The target is a DNA-binding helix-turn-helix protein from Neisseria.

Target sequence: MDNSFELSSKLLGERLKKIRTDNGYSREQLSELFGISRASIQNYENGERSPNADYLVQFYKHFGINLHWLLTGNKAAKFQDFIDSVSSPREEVLLHLARQMDSRTLNHLIDFLMDVYAKK

Starting antibody Fv, with heavy (HC) and light (LC) chains each numbered sequentially: VH: EVQLVESGGGLVQPGKSLKLSCEASGFTFSNRFMHWVRQAPGRGLESVAYINMDGDVTKYADAVKGRFTVSRDNAKNLLFLQMNILKSEDTAMYYCARGNQILDYWGQGTMVTVSS VL: DIQMTQSPSSLPASLGDRVTINCQASQDIGDGLNWYQQKPGKAPKLLIYYTDELEDGVPSRFSGSGSGRDSSFTISSLESEDIGSYYCQQGYLLLSTFGPGTKLEIK

Predicted complex (target, then binder):
Amino acid sequence: MDNSFELSSKLLGERLKKIRTDNGYSREQLSELFGISRASIQNYENGERSPNADYLVQFYKHFGINLHWLLTGNKAAKFQDFIDSVSSPREEVLLHLARQMDSRTLNHLIDFLMDVYAKK
Amino acid sequence: EVQLVESGGGLVQPGKSLKLSCEASGFTFSNRFMHWVRQAPGRGLESVAYINMDGDVTKYADAVKGRFTVSRDNAKNLLFLQMNILKSEDTAMYYCARGNQILDYWGQGTMVTVSS
Amino acid sequence: DIQMTQSPSSLPASLGDRVTINCQASQDIGDGLNWYQQKPGKAPKLLIYYTDELEDGVPSRFSGSGSGRDSSFTISSLESEDIGSYYCQQGYLLLSTFGPGTKLEIK
């Protein structure tokens, strides 16, 4: 099975933890803020499980961290400018379809993509 | 073109309140994090407040915590800074800036002078 | 909070000079370091983000380098339009902090 791109759950978890701790948040505080169990946060940070869509969304809404850097560890252009400049026909179709989805369906799509790209 | 226009500054006595506004245009305001940054006369830049896209997450500098409130109205493309219990130390030019980690566009500022 | 320092605080220089401004953070901020120019009476303008990425429309004579705690900003050949104050900024924590600034003047 050939994959051209993979997420490192361990390195992603380390970046999640570093952002949380450097900003002075306990796991309990994020659990209350995000409505996501402390155990799930611990599993994400320890690399035991890839973050689900709910956690990624709340994390981005709260910290505003460059998602490209968060997911890959690599520097990139400003994340917001990247999103505003969608130019691929396939990306346009994907974005159009995503905008038609309810939040439950979109979360399932995100969860699927996280699983596809995560190291196992 | 991106524009950020601050308003609502002025001369105010210590202990009083003032509300600043920033009107945004030329971009999708609801997709952007926003910052208030101030600069006392002859001094450097100091972050004041940060607000996320939906307005439900905010952060404040220690010097203004409990006195200032940042908010936004995404339907009207407006960012606000409610400043209560103003002190002479709050005298500064107040800038509206787009972003959180990177502040890529800034307004021209509105001057707040706190003097008895 | 992350404290930011800059050196020098004032920098007299001649046209054509290579100018370097240093910035230090009180903790490791990775590549989360940005540089702003503020001309007299004007709002700040973003020049460099993520340590070494040049903002669109910024001349190539401007550059940045560094990582972790230590970063620097360089103008390869000073021009008269470059007069002003320069600020580093950590964009690593939720609420960013700025260095105290460096005033660049023509001597």
């Amino acid at each position: 099975m050939d994959n051209s791109f993979e997420l490192s759950s361990k390195l992603l978890g380390e970046r999640l933890k570093k952002i949380r701790t450097d900003n002075g948040y306990s796991r309990e505080q994020l659990s209350e803020l995000f409505g996501i169990s402390r155990a799930s946060i611990q599993n994400y940070e320890n690399g035991e499980r890839s973050p689900n869509a709910d956690y990624l969304v709340q994390f981005y809404k709260h910290f505003g961290i460059n998602l490209h850097w968060l997911l890959t560890g690599n520097k990139a252009a400003k994340f917001q400018d990247f999103i505003d400049s969608v130019s691929s026909p396939r990306e346009e179709v994907l974005l159009h379809l995503a905008r038609q989805m309810d939040s439950r369906t979109l979360n399932h799509l995100i969860d699927f993509l996280m699983d596809v790209y995560a190291k196992k | 073109e991106v524009q950020l226009v601050e308003s609502g500054g002025g001369l105010v006595q210590p202990g009083k309140s003032l509300k600043l506004s920033c009107e945004a245009s030329g971009f999708t305001f609801s997709n952007r994090f926003m910052h208030w940054v101030r600069q006392a006369p002859g001094r450097g830049l100091e972050s004041v407040a940060y607000i996320n896209m939906d307005g439900d997450v905010t952060k404040y500098a220690d010097a203004v915590k409990g006195r200032f409130t940042v908010s936004r109205d995404n339907a009207k493309n407006l960012l606000f800074l409610q400043m209560n219990i103003l002190k002479s130390e709050d005298t500064a030019m107040y800038y509206c800036a787009r972003g959180n980690q990177i502040l890529d566009y800034w307004g021209q500022g509105t001057m707040v002078t706190v003097s008895s | 909070d992350i404290q930011m320092t800059q050196s020098p605080s004032s920098l007299p220089a001649s046209l054509g000079d290579r100018v370097t401004i240093n910035c230090q953070a009180s903790q490791d901020i990775g590549d989360g370091l940005n540089w702003y120019q503020q001309k007299p009476g004007k709002a700040p303008k973003l020049l460099i983000y993520y340590t070494d990425e040049l903002e669109d429309g910024v001349p190539s004579r401007f550059s940045g380098s560094g990582s972790g705690r230590d970063s620097s900003f360089t103008i390869s050949s000073l021009e008269s339009e470059d007069i002003g104050s320069y600020y580093c900024q950590q964009g690593y924590l939720l609420l960013s902090t700025f260095g105290p600034g460096t005033k660049l003047e023509i001597k």

All structures and binding effects here are computed, not measured.

## Mutant 1: HC 54, LC 50

Problem: What happens with methionine in place of HC Asp54 (CDR-H2) and asparagine in place of LC Tyr50 (CDR-L2)?

Solution: Computed binding goes down. Neither this mutant nor the starting design has a reliable pose, so contacts cannot say why.

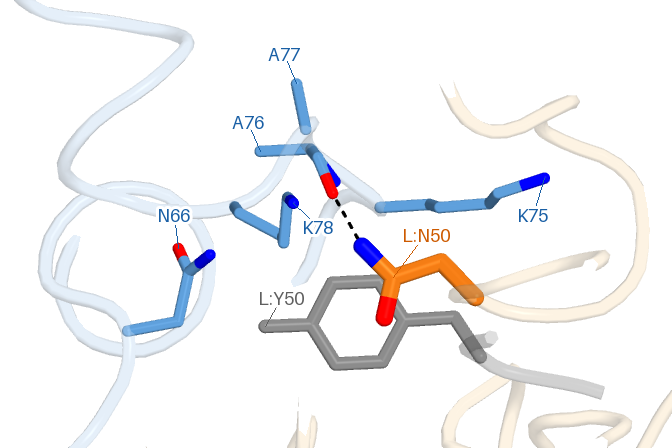
Asparagine in place of LC Tyr50 near target Asn66 and Lys75, with old side chains gray, new ones orange and target residues blue. The close-ups each come from a single predicted structure, whose polar contacts are dashed; only those that persist from model to model count as bonds in the text.

## Mutant 2: HC 33 and 50

Problem: How about tyrosine in place of HC Phe33 (CDR-H1) and glycine in place of HC Tyr50 (CDR-H2)?

Solution: The pair is predicted to bind worse. One edit adds a hydroxyl and the other removes a ring, but the pose remains uncertain.

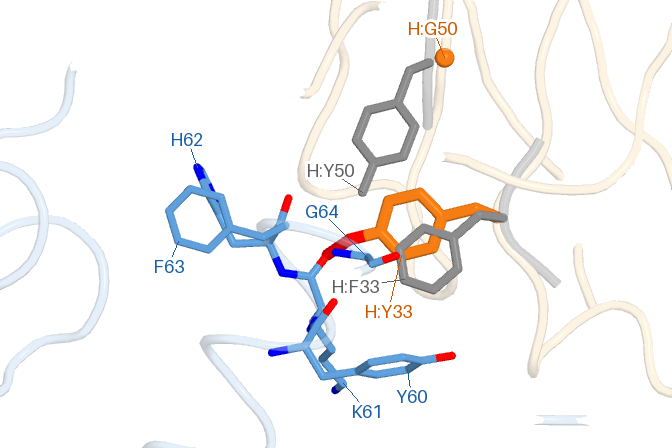
Tyrosine at HC 33 and glycine at HC 50, with target Tyr60 through Gly64.

## Mutant 3: HC 32 and 57, LC 50

Problem: What comes of serine in place of HC Arg32, leucine in place of HC Val57 and histidine in place of LC Tyr50?

Solution: This mutant is less likely to bind, by the model. Its placement is too doubtful to blame any one edit.

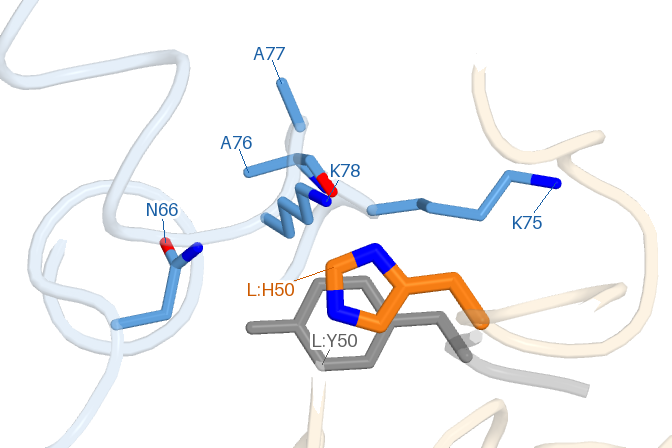
Histidine at LC 50, with target Asn66 and Lys75 through Lys78.

## Mutant 4: HC 57, LC 49

Problem: What about tyrosine in place of HC Val57 and methionine in place of the framework's LC Tyr49?

Solution: Predicted binding is worse, again without dependable contacts to explain it.

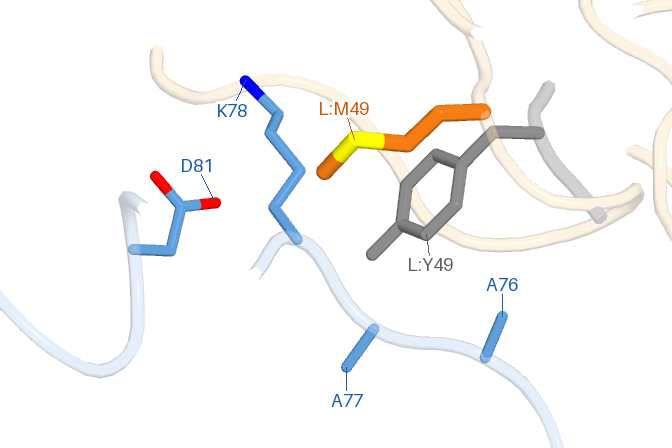
Methionine at LC 49, with target Ala77, Lys78 and Asp81.

## Mutant 5: HC 56 and 104

Problem: What follows from serine in place of HC Asp56 (CDR-H2) and asparagine in place of HC Asp104 (CDR-H3)?

Solution: Computed binding falls. Two negative charges are gone, and the pose is still unresolved.

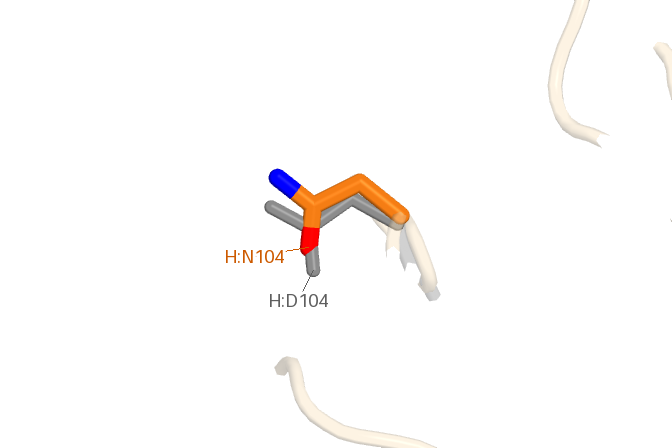
Asparagine at HC 104, with the old binder overlaid on the new pose and no target residue close enough to draw.

## Mutant 6: HC 33, LC 52 and 93

Problem: How does the antibody fare with valine in place of HC Phe33 and serines in place of LC Asp52 and Leu93?

Solution: The model rates it less likely to bind. These smaller side chains yield no trustworthy pose, and the starting design remains the current lead.

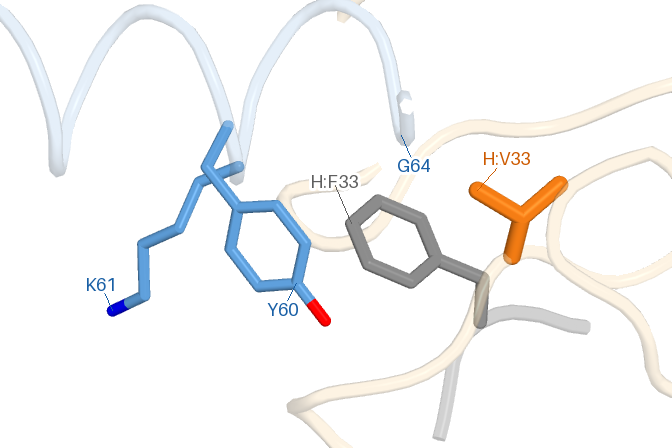
Valine at HC 33, with target Tyr60, Lys61 and Gly64.

## Mutant 7: HC 53

Problem: What does tyrosine in place of HC Met53 (CDR-H2) do?

Solution: It is predicted to bind far better. A credible pose appears, with the new ring against target Tyr60 and Lys61. A rigid aromatic probably suits the neighboring ring and lysine's hydrocarbon stem better than flexible methionine does. This becomes the current lead.

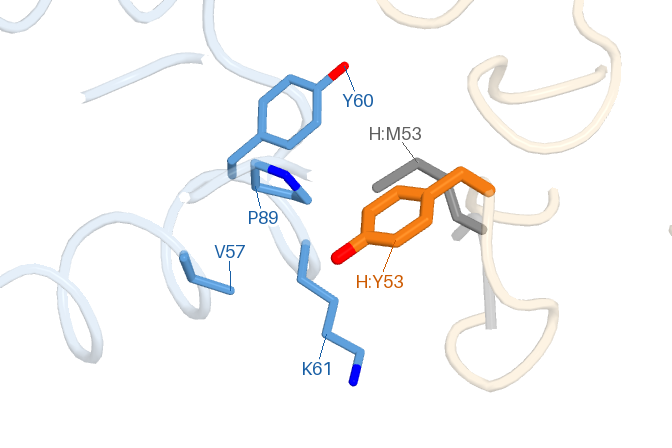
Tyrosine at HC 53, with target Val57, Tyr60, Lys61 and Pro89.

## Mutant 8: HC 53, LC 31 and 92

Problem: What about glutamines in place of HC Tyr53 and LC Asp31 (CDR-L1), with aspartate in place of LC Tyr92 (CDR-L3)?

Solution: Computed binding drops below the current lead's. HC Gln53 only grazes target Tyr60, and LC Gln31 touches target Lys75 without the former salt bridge. LC Asp92 loses the tyrosine's packing on target Ile19 and Asp22 and its hydrogen bond to Asp22, which may repel the new charge. Any of these could contribute.

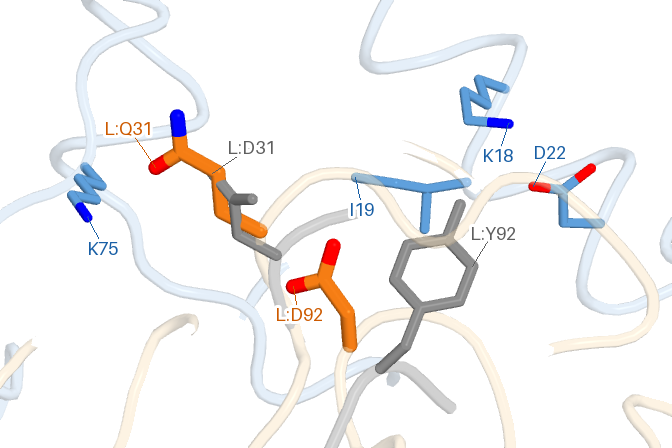
Aspartate at LC 92 and glutamine at LC 31, with target Lys18, Ile19, Asp22 and Lys75.

## Mutant 9: HC 33, 53 and 57

Problem: What results from leucine in place of HC Phe33, histidine in place of HC Tyr53 and arginine in place of HC Val57?

Solution: The mutant is far less likely to bind, by the model, and its pose turns unreliable. In the current lead, both rings rest on target Tyr60 and Lys61, HC Phe33 also covers target Gly64, and the valine meets target His62. Disturbing this whole patch together plausibly removes an anchor.

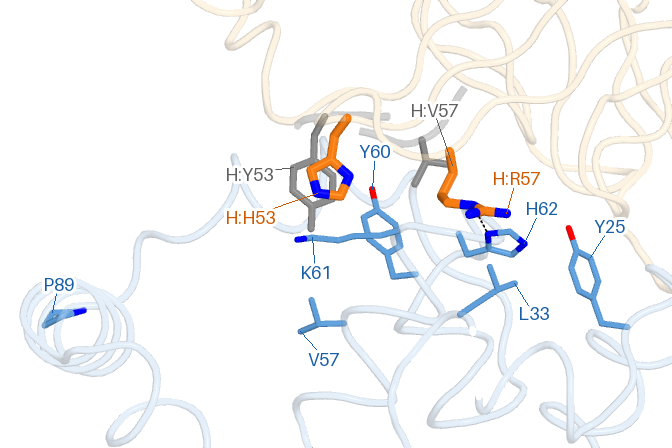
Arginine at HC 57 and histidine at HC 53, with target residues including Tyr60, Lys61 and His62.

## Mutant 10: LC 31

Problem: What happens with leucine in place of LC Asp31?

Solution: It is predicted to bind worse. Leucine lies against target Lys75 but cannot keep the salt bridge, and LC Tyr50 loses its backbone hydrogen bond to that lysine. New contacts, including a salt bridge from LC Asp28 to target Lys18, apparently fail to compensate for leaving Lys75 with fewer polar partners.

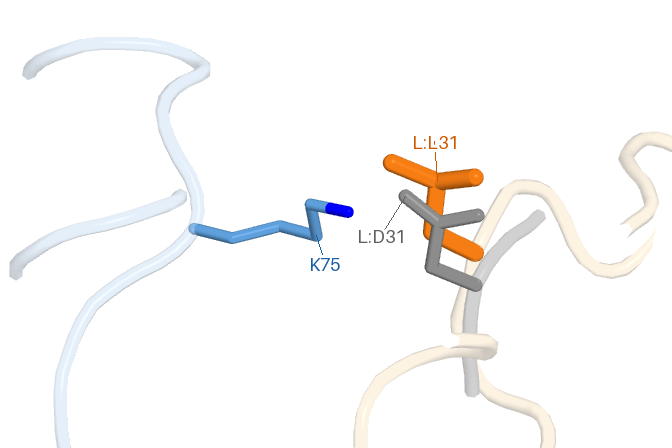
Leucine at LC 31, with target Lys75.

## Mutant 11: HC 102, LC 93

Problem: How about phenylalanine in place of HC Ile102 (CDR-H3) and isoleucine in place of LC Leu93 (CDR-L3)?

Solution: Computed binding goes up. HC Phe102 keeps the contact with target Lys78 and reaches Gln80, adding packing and a backbone hydrogen bond. LC Ile93 extends its position's contact from target Asp22 to Asn23. LC Asp28 pairs with target Lys18, while LC Tyr92 leaves target Ile19. Broader coverage may explain the gain, though neither edit is tested alone. Both enter the current lead.

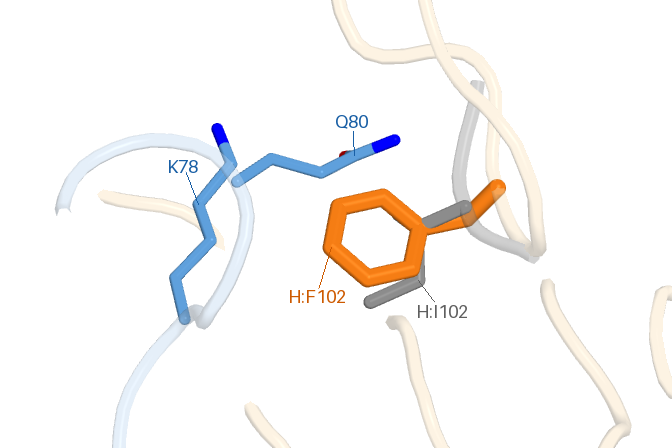
Phenylalanine at HC 102, with target Lys78 and Gln80.

## Mutant 12: HC 99, LC 49 and 94

Problem: What comes of tyrosine in place of HC Gly99 and phenylalanines in place of LC Tyr49 and Leu94?

Solution: Predicted binding declines. LC Phe94 sits more fully on target Phe63 and Gly64, and LC Phe49 retains target Lys78. HC Tyr99 merely brushes target Gly64, where glycine brushed Gln80. The pose shifts, and despite new contacts elsewhere, HC Asn52 and Asn100 lose hydrogen bonds to the target backbone at Lys61 and Gly64. The added bulk may displace them.

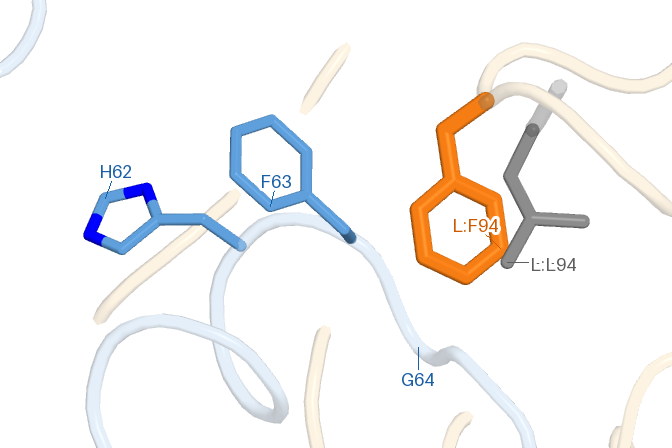
Phenylalanine at LC 94, with target His62, Phe63 and Gly64.

## Mutant 13: HC 56, LC 30 and 31

Problem: What follows from threonine in place of HC Asp56, proline in place of LC Gly30 and leucine in place of LC Asp31?

Solution: This mutant is more likely to bind, by the model. LC Pro30 meets target Lys18 and Trp69, where glycine had no lasting contact, and LC Leu31 lies against target Trp69 and Lys75. HC Thr56 trades a salt bridge with target Lys61 for packing. Among other shifts, LC Glu53 forms a salt bridge with target Lys75 and HC Asn100 hydrogen-bonds to target Tyr60.

This leucine lowered computed binding alone, so context seems to matter: proline may steer it toward the tryptophan while the lysine finds another partner. All three edits join the current lead.

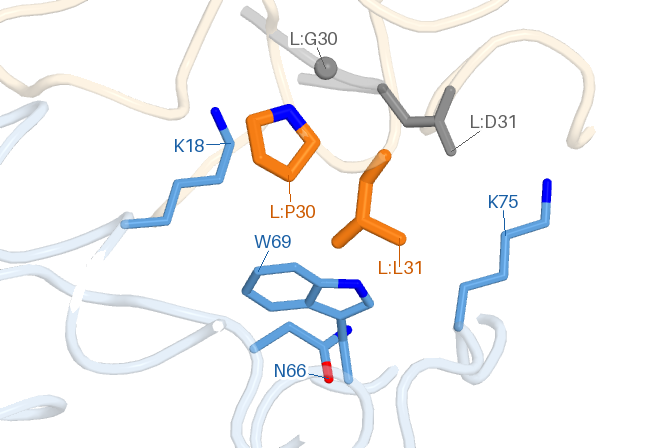
Proline at LC 30 and leucine at LC 31, with target Lys18, Asn66, Trp69 and Lys75.

## Mutant 14: HC 28

Problem: What does alanine in place of HC Thr28 (CDR-H1) do?

Solution: Computed binding is about the same. Alanine rests on target Asp84, which threonine only skimmed, but a methyl group probably offers a carboxylate little. The edit is not kept.

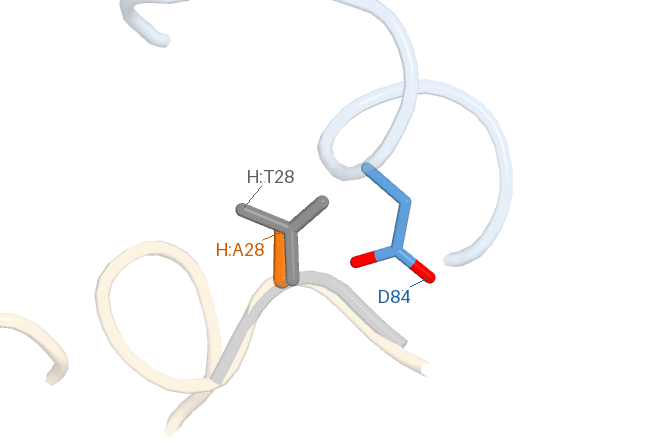
Alanine at HC 28, with target Asp84.

## Mutant 15: HC 52 and 54

Problem: What about serine in place of HC Asn52 and proline in place of HC Asp54?

Solution: Predicted binding is essentially unchanged. Serine loses asparagine's hydrogen bond to the backbone of target Lys61, and HC Asn100 loses its bond to target Tyr60. HC Pro54 and Phe33 gain packing on Lys61, perhaps offsetting this. The current lead stands.

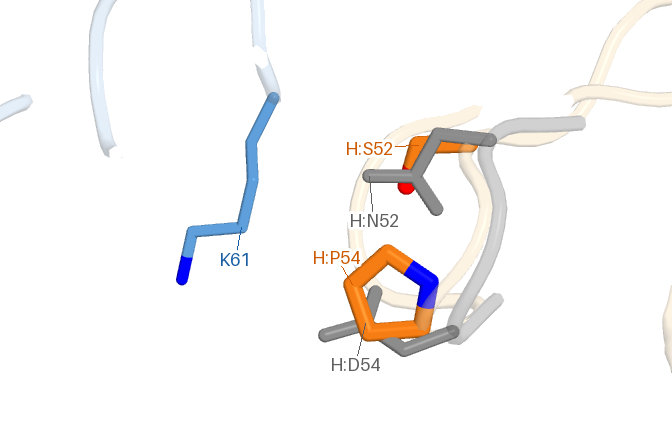
Proline at HC 54 and serine at HC 52, with target Lys61.

## What the predictions favor

The best design is mutant 13, predicted to bind far better than the start. It carries HC Tyr53, Thr56 and Phe102, and LC Pro30, Leu31 and Ile93.

Final sequence: VH: EVQLVESGGGLVQPGKSLKLSCEASGFTFSNRFMHWVRQAPGRGLESVAYINYDGTVTKYADAVKGRFTVSRDNAKNLLFLQMNILKSEDTAMYYCARGNQFLDYWGQGTMVTVSS VL: DIQMTQSPSSLPASLGDRVTINCQASQDIPLGLNWYQQKPGKAPKLLIYYTDELEDGVPSRFSGSGSGRDSSFTISSLESEDIGSYYCQQGYILLSTFGPGTKLEIK

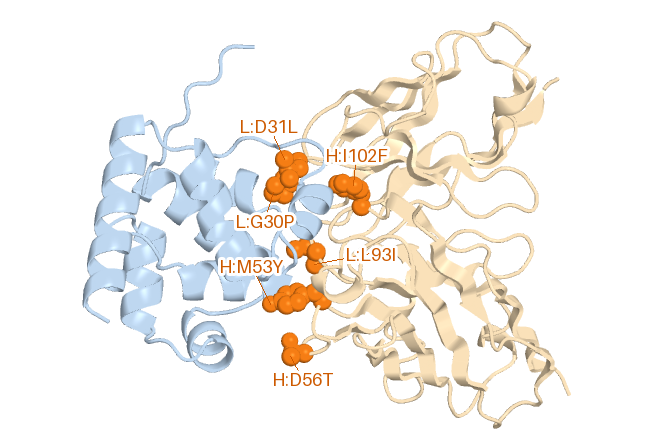
The final complex, with the target pale blue, the binder pale orange and side chains that differ from the start as orange spheres.

Above all, the predictions favor tyrosine at HC 53, against target Tyr60, Lys61 and Pro89. HC Phe33 and Val57 add nonpolar contact nearby, while HC Tyr50 and Asn52 hydrogen-bond to the target backbone. Around target Gln80, the modelled interface uses a ring at HC 102, backbone hydrogen bonds from CDR-H3, and a positive HC Arg32 paired with target Asp81 and Asp84.

On the light chain, the model favors nonpolar LC Pro30 and Leu31 together over target Trp69. Acidic LC Asp28 meets target Lys18, and LC Asp52 and Glu53 meet target Lys75. LC Tyr92 and Ile93 cover target Ile19, Asp22 and Asn23.

The predictions discourage removing the charge at LC 31 on its own. On the evidence of combined edits only, they also discourage replacing the rings at HC 33, HC 53 and LC 92, or adding bulk at HC 99 and LC 94 at the expense of hydrogen bonds to the target backbone.